The binder, an antibody Fv, covered a mostly helical surface of a DUF4279 domain-containing protein from Hymenobacter. The patch comprised a helix near the start of the chain, the loop following it, and a second helical stretch further along.

Target sequence: MKYYRLYIGYDKPGFETYDAITQLLGVVPEPWEKHWFSSEQPDSWSYLVVSDDEAPYFDFINIFLDLLEPKLDALLQLGVEKECISLSITYLYTHQCALGFDAQEMLRLGRSGVGLSIDCHEEKDKAR

Starting design: VH: EVTLKESGPALVKPTQTLTLTCTFSGFSLSDESMIAGWIRQPPGKALEWLANILQYDSKVYNPSLKNRLTISKDTSKNQVVLTMTNMDPVDTATYYCARLVPPNFDVWGQGTMVTVSS VL: DIQMTQSPSSLSASVGDRVTITCLASEDIYDVLAWYQQKPGKAPKLLIYAASKLQSGVPSRFSGSGSGTDYTLTISSLQPEDFATYYCQQSLTLSSTFGGGTKVEIK

The two are predicted to dock like this:
């Protein structure tokens, strides 16, 4: 299973900023879950796309940057810091975690100032 | 098969407060990241956006009208309510509610005509 | 506030004609633009979102184009059912705005 996220953190916890990011980006975020150890209000927003191992390549870097780039100024005005924006892939693999990124999408990431996070985990109980 | 229906008075006197209710059928305001809004249209004139209410109850208002507008939702009744204070004959319009699938209004109610006159 | 100016305010055309409607934004809106169709006595219907993407169930004769501040709705072959008023809307900001509308009349 592959989990692709556009993650946006922000300084002042609150549903106002959470909802504003949803309206600005025009995509349905993953539901915010309460954290028993922190504020009852969100301080981050994330959009999740999930694919199985049989699905074709999802071009999440270009697709998420297409969403993000025209809205960066508006997001900054909401109190989002550029350093708190990241793209991620979490890959729960059974055989091999093999990921590749071409030079053009890496150049685009570098120009955007948005970080990339990669997390690969072996699924040990996937058998059967 | 999502439908929206506006309800409220057809006639309001100047200075009175208008209360409009939008009832949703075919989906729940509590189950999805769906947003609702209100738009009005004076007879023969352009659409004017009034307000949105977002999934976690954040409210966005047309800046020129924000002192007169209040939007709320009651998820237990699947309803969104718009209140507009100090009505004037220039506020005579058809009032629409619409579902916002960000950033666009994809499903609209049929509208309700509100006439403001003495 | 982002101002949206539509032109023309009205037009007349024959069935089968190619029709274009223009929407100008007061500043760059980065393709965050929708087009709506409103028939007389009816609520508006979403046609196009993200400047060029066709809403489900909308005929392929409708298309959107443009970038920056200049956007266009095109009807490639006007049909009798396309008699309506068309509105653009920017949603770059939380306080979205509609254009003034373009009335399309069939000759």
């Amino acid at each position: 299973m592959k989990y692709y996220r556009l993650y946006i953190g922000y300084d002042k916890p609150g549903f106002e900023t959470y909802d504003a990011i949803t309206q600005l980006l025009g995509v349905v975020p993953e539901p915010w879950e309460k954290h028993w150890f922190s504020s009852e209000q969100p301080d981050s927003w994330s959009y999740l796309v999930v694919s199985d191992d049989e699905a074709p390549y999802f071009d999440f870097i270009n697709i998420f940057l297409d969403l993000l780039e025209p809205k960066l100024d508006a997001l900054l005005q909401l109190g989002v810091e550029k350093e708190c924006i990241s793209l991620s892939i979490t890959y729960l693999y059974t055989h091999q975690c093999a990921l590749g990124f071409d030079a053009q999408e890496m150049l685009r990431l570098g120009r955007s100032g948005v970080g990339l996070s990669i997390d690969c985990h072996e699924e040990k109980d996937k058998a059967r | 098969e999502v439908t929206l229906k506006e309800s409220g008075p057809a006639l309001v006197k100047p200075t009175q407060t208008l209360t409009l209710t939008c009832t949703f059928s075919g989906f729940s305001l509590s189950d999805e990241s769906m947003i609702a809004g209100w738009i009005r249209q004076p007879p023969g004139k352009a659409l004017e956006w009034l307000a949105n209410i977002l999934q976690y109850d954040s409210k966005v208002y047309n800046p020129s009208l924000k002192n007169r507008l209040t939007i709320s939702k009651d998820t237990s009744k699947n309803q969104v309510v718009l209140t507009m204070t100090n009505m004037d004959p220039v506020d005579t319009a058809t009032y629409y509610c619409a579902r916002l699938v960000p950033p666009n209004f994809d499903v609209w109610g049929q509208g309700t005509m509100v006439t403001v006159s003495s | 506030d982002i101002q949206m100016t539509q032109s023309p305010s009205s037009l007349s055309a024959s069935v089968g004609d190619r029709v274009t409607i223009t929407c100008l934004a007061s500043e760059d809106i980065y393709d965050v633009l929708a087009w709506y169709q409103q028939k007389p006595g009816k609520a508006p219907k979403l046609l196009i979102y993200a400047a060029s993407k066709l809403q489900s169930g909308v005929p392929s004769r409708f298309s959107g184009s443009g970038s920056g501040t200049d956007y266009t709705l095109t009807i490639s072959s006007l049909q009798p059912e396309d008699f309506a008023t068309y509105y653009c809307q920017q949603s770059l900001t939380l306080s979205s705005t509609f254009g003034g509308g373009t009335k399309v009349e069939i000759k």

Numbering is sequential along each chain rather than by an antibody scheme, and binder residues are marked VH or VL. At the start, VH L54, Y56 and S58 in CDR-H2 gathered around target D19, while VH P102 in CDR-H3 lay against target T22, Q23 and G26. VL L94 rested on target A20, Q23 and L24, and VL Y30 and L92 reached target P70 and K71, respectively. Every structure and outcome here reflects a computed view of the interface, not a laboratory measurement.

## Mutant 1

Taken together, VH L54D and VH P102L were predicted to bind far less tightly than the starting design, which remained the incumbent. No reliable pose emerged. An aspartate beside target D19 could have caused charge repulsion, and leucine might not have fitted the proline's place, but the pair did not separate these effects.

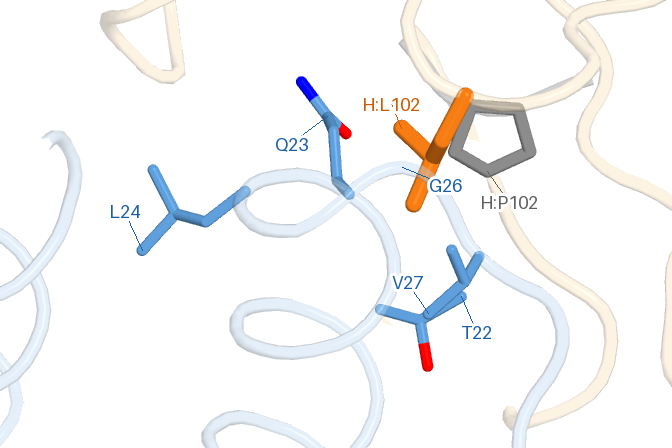
VH P102L laid onto the earlier pose near target T22, Q23 and G26, with the old side chain gray, the new one orange and target residues blue. These views use one predicted model apiece and draw its polar contacts as dashes; only those that persist from model to model count as bonds in the text.

## Mutant 2

When VH P102G was applied, predicted binding went down sharply. The complex could not be placed with confidence. Glycine removed the ring that had met target T22, Q23 and G26, and probably loosened the loop as well.

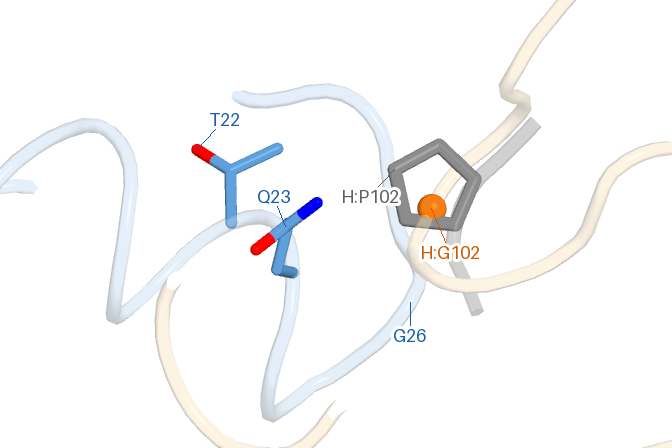
VH P102G beside target T22, Q23 and G26.

## Mutant 3

The VH S58N and VL Y30F mutant, modelled with the target, was seemingly a far weaker binder, and its pose was uncertain. VH S58 had hydrogen-bonded to target D19 and to the backbone of target F15 and E16, whereas VL Y30 had only leaned on target P70. A larger asparagine disrupting that compact network was a plausible cause, though neither edit was tested alone here.

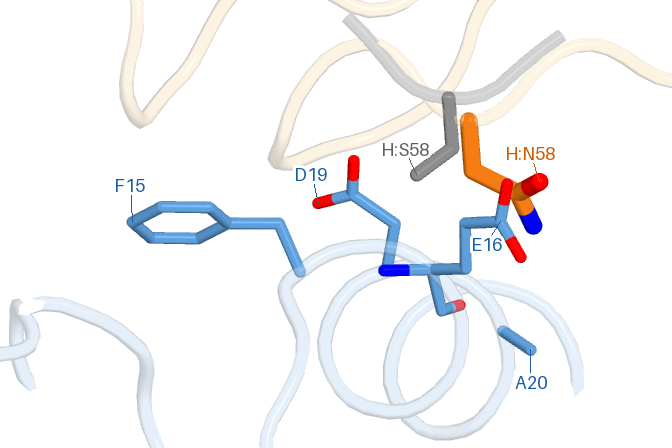
VH S58N laid onto the earlier pose near target F15, E16, D19 and A20.

## Mutant 4

When VL L94Q was modelled, the complex was strongly destabilized. No dependable arrangement was found. Leucine had covered target A20, Q23 and L24, so a polar amide may have been a poor match for this largely nonpolar spot.

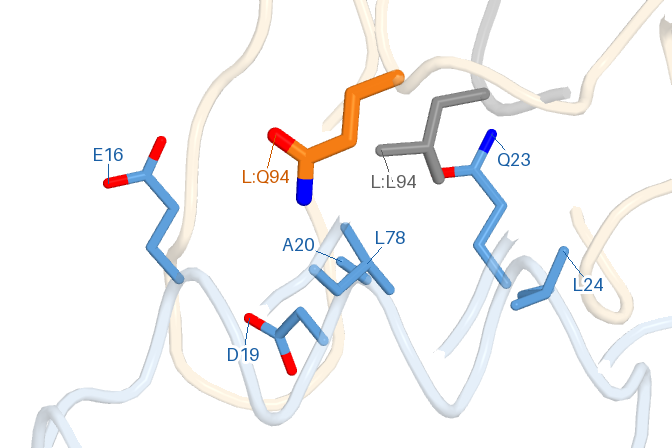
VL L94Q with target A20, Q23, L24 and their neighbours.

## Mutant 5

With VH L54F and VH P103L introduced, predicted affinity rose, and both edits entered the incumbent. VH F54 kept the leucine's partners, target D19 and Q23, perhaps offering them a broader face. VH L103 sat against target G26, where proline had only grazed Q23 and G26.

The pose also shifted. VL Y30 gained a backbone hydrogen bond to target K71 and contact with target D73 and A74. VH Y56 lost its hold on target D19, and VH S58 lost its backbone hydrogen bond to that residue. This comparison could not credit either edit individually.

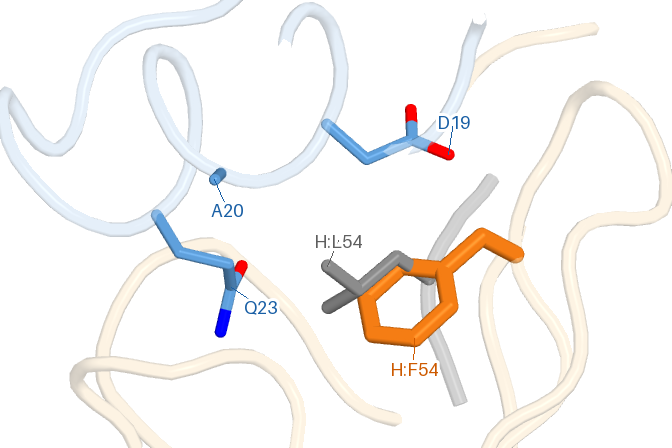
VH L54F beside target D19, A20 and Q23.

## Mutant 6

The computed outcome of VH F54K and VL Y30M for target engagement was a large loss, with no trustworthy pose. Two aromatic rings had gone, one from target D19 and Q23, the other from target K71, D73 and A74. Flexible chains may have replaced them poorly, and any attraction between lysine and target D19 did not rescue the pair.

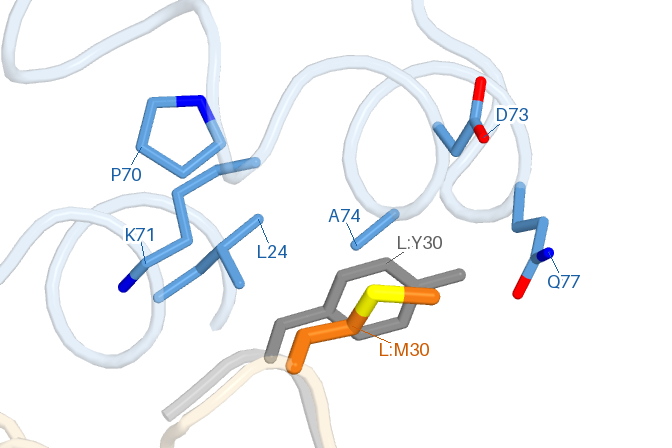
VL Y30M laid onto the earlier pose near target P70, K71, D73 and A74.

## Mutant 7

Taken alone, VH F54W was expected to bind far less tightly than the incumbent. Its placement was unresolved. Tryptophan preserved aromatic character, so the likely problem was fitting its larger double ring against target D19 and Q23.

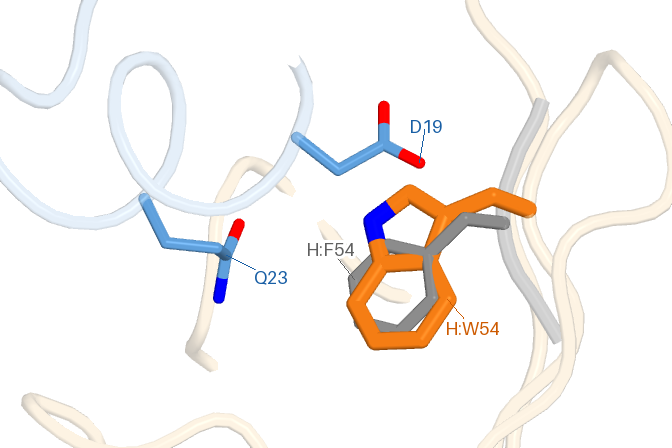
VH F54W laid onto the earlier pose near target D19 and Q23.

## Mutant 8

Once VH P102L was applied, computed binding dropped steeply, and no convincing pose remained. Proline had been lying against target T22 and G26. This edit was therefore damaging even without the VH L54D of mutant 1. Since glycine had also fared badly, the position seemed to need proline's compact shape or backbone restraint.

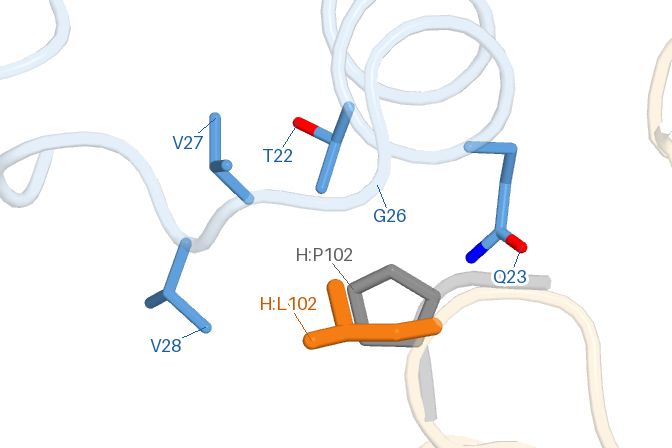
VH P102L beside target T22, Q23, G26, V27 and V28.

## Mutant 9

The VH L103P mutant, modelled in the complex, appeared to be a stronger binder and became the incumbent. Leucine had touched only target G26, while the restored proline met both Q23 and G26 and made a backbone hydrogen bond to Q23. The design now differed from the start by VH L54F alone, which isolated that edit as favorable.

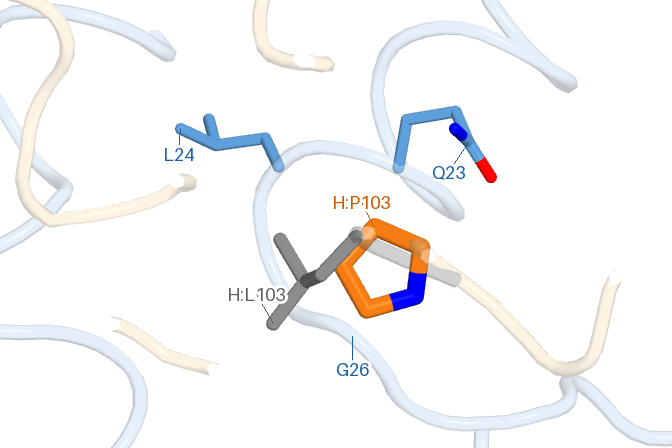
VH L103P beside target Q23, L24 and G26.

## Mutant 10

When VH Y56W and VH P103T were modelled, the complex was greatly destabilized and had no well-defined pose. VH Y56 had nestled among target F15, Y18 and W32, hydrogen-bonding to the W32 backbone. Tryptophan added bulk and lacked the hydroxyl, while threonine may have relaxed the loop over target Q23. Either could have been responsible.

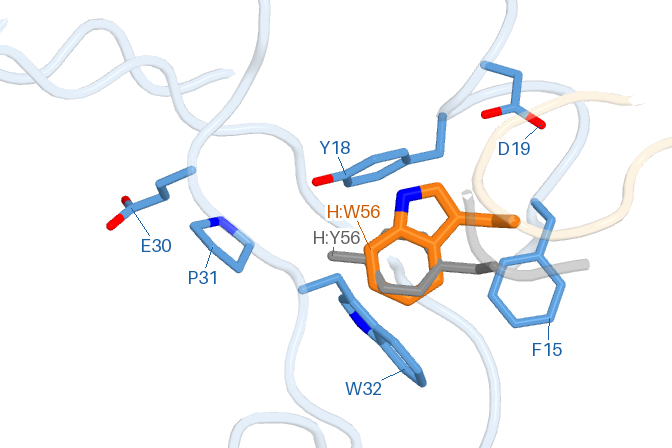
VH Y56W with target F15, Y18, W32 and nearby residues.

## Mutant 11

With VH F54Y introduced, predicted affinity fell a long way. Tyrosine retained contact with target D19 but lost Q23. VH P102 also left target G26, and VH P103 lost its backbone hydrogen bond to target Q23. A new contact between VL L94 and target Q23 did not compensate. The added hydroxyl apparently disturbed the seating of neighbouring CDR-H3.

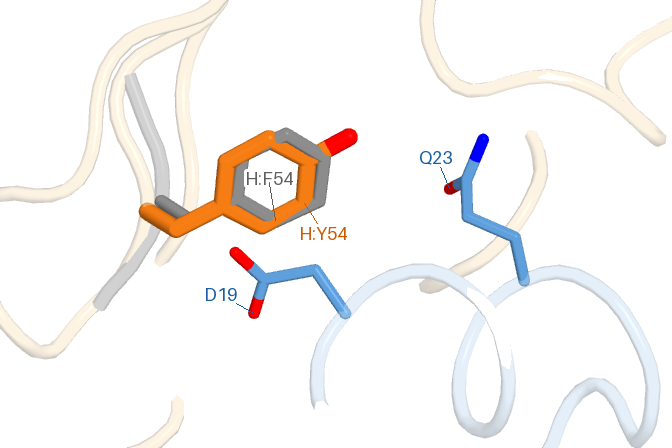
VH F54Y beside target D19 and Q23.

## Mutant 12

The predicted outcome of VH V60Y for target engagement was a large improvement, and the edit joined the incumbent. Valine had made no consistent contact. Tyrosine reached target E16 and D19 and hydrogen-bonded to D19 and the F15 backbone, its length and hydroxyl presumably bridging a gap that valine could not. Elsewhere, VL S91 gained a backbone hydrogen bond to target Q23, and VL L92 settled against target L24.

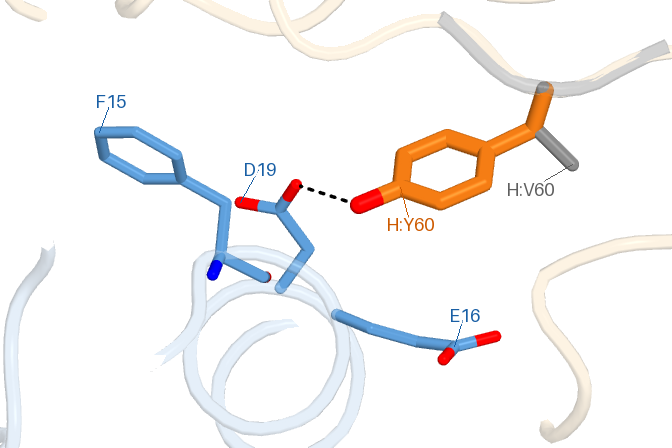
VH V60Y beside target F15, E16 and D19.

## Mutant 13

On its own, VL Y30F was predicted to bind about as tightly as the incumbent, and was not carried forward. Phenylalanine kept the backbone hydrogen bond to target K71 and the contact with target A74, suggesting that the hydroxyl mattered little. Its packing against target K71 lapsed, as did that of VH S58 on target F15 and VH Y60 on target E16, without evident cost.

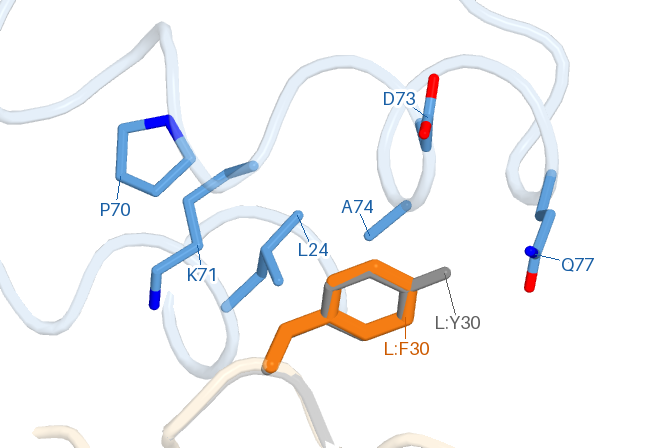
VL Y30F near target P70, K71, D73 and A74.

## Mutant 14

When VH P102G was applied to this incumbent, predicted binding went down. Proline had rested on target T22, G26 and V28, whereas glycine merely brushed T22, Q23 and V28. VH P103 lost its backbone hydrogen bond to target Q23, and VH S58 and Y60 lost packing on target F15 and E16, respectively. The penalty was milder than in mutant 2, perhaps because the rest of the interface now gave more support.

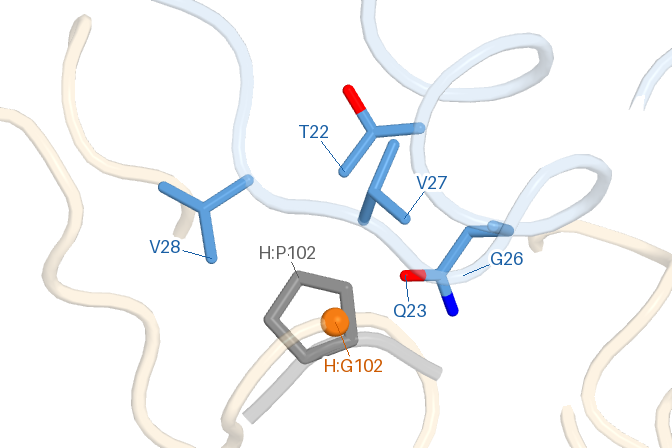
VH P102G near target T22, Q23, G26 and V28.

## The best design and what the target favored

Mutant 12 was the best overall. It carried VH L54F and VH V60Y, had a confidently modelled interface, and was predicted to bind far better than the start.

Final design: VH: EVTLKESGPALVKPTQTLTLTCTFSGFSLSDESMIAGWIRQPPGKALEWLANIFQYDSKYYNPSLKNRLTISKDTSKNQVVLTMTNMDPVDTATYYCARLVPPNFDVWGQGTMVTVSS VL: DIQMTQSPSSLSASVGDRVTITCLASEDIYDVLAWYQQKPGKAPKLLIYAASKLQSGVPSRFSGSGSGTDYTLTISSLQPEDFATYYCQQSLTLSSTFGGGTKVEIK

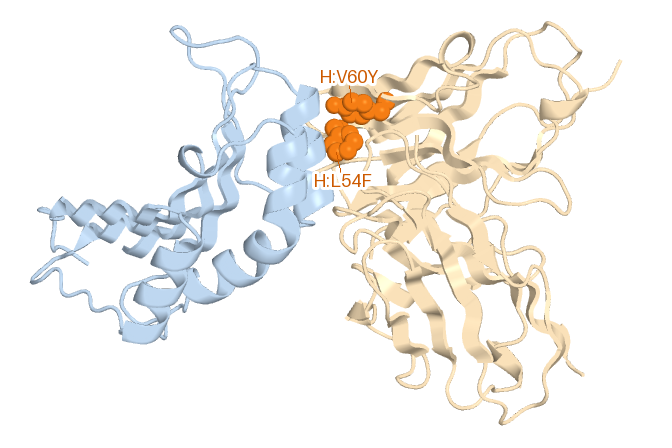
The whole final complex, with the target pale blue, the binder pale orange and side chains that differ from the start as orange spheres.

The predictions favored an interface centred on target D19 and Q23. Phenylalanine at VH 54 spanned both, while tyrosine at VH 60 and a small serine at VH 58 supplied hydrogen bonds to target D19. Prolines at VH 102 and 103 fitted the end of the helix around target G26, and a nonpolar leucine suited VL 94 beside target A20. VH Y56 reached target F15, Y18 and W32, though it and VH S58 were changed only in paired edits. At VL 30, either tyrosine or phenylalanine served.

The predictions argued against tyrosine or tryptophan at VH 54, glycine or leucine at VH 102, leucine at VH 103, and glutamine at VL 94. Charged residues at VH 54 also looked unfavorable, with less certainty because each had been accompanied by another edit.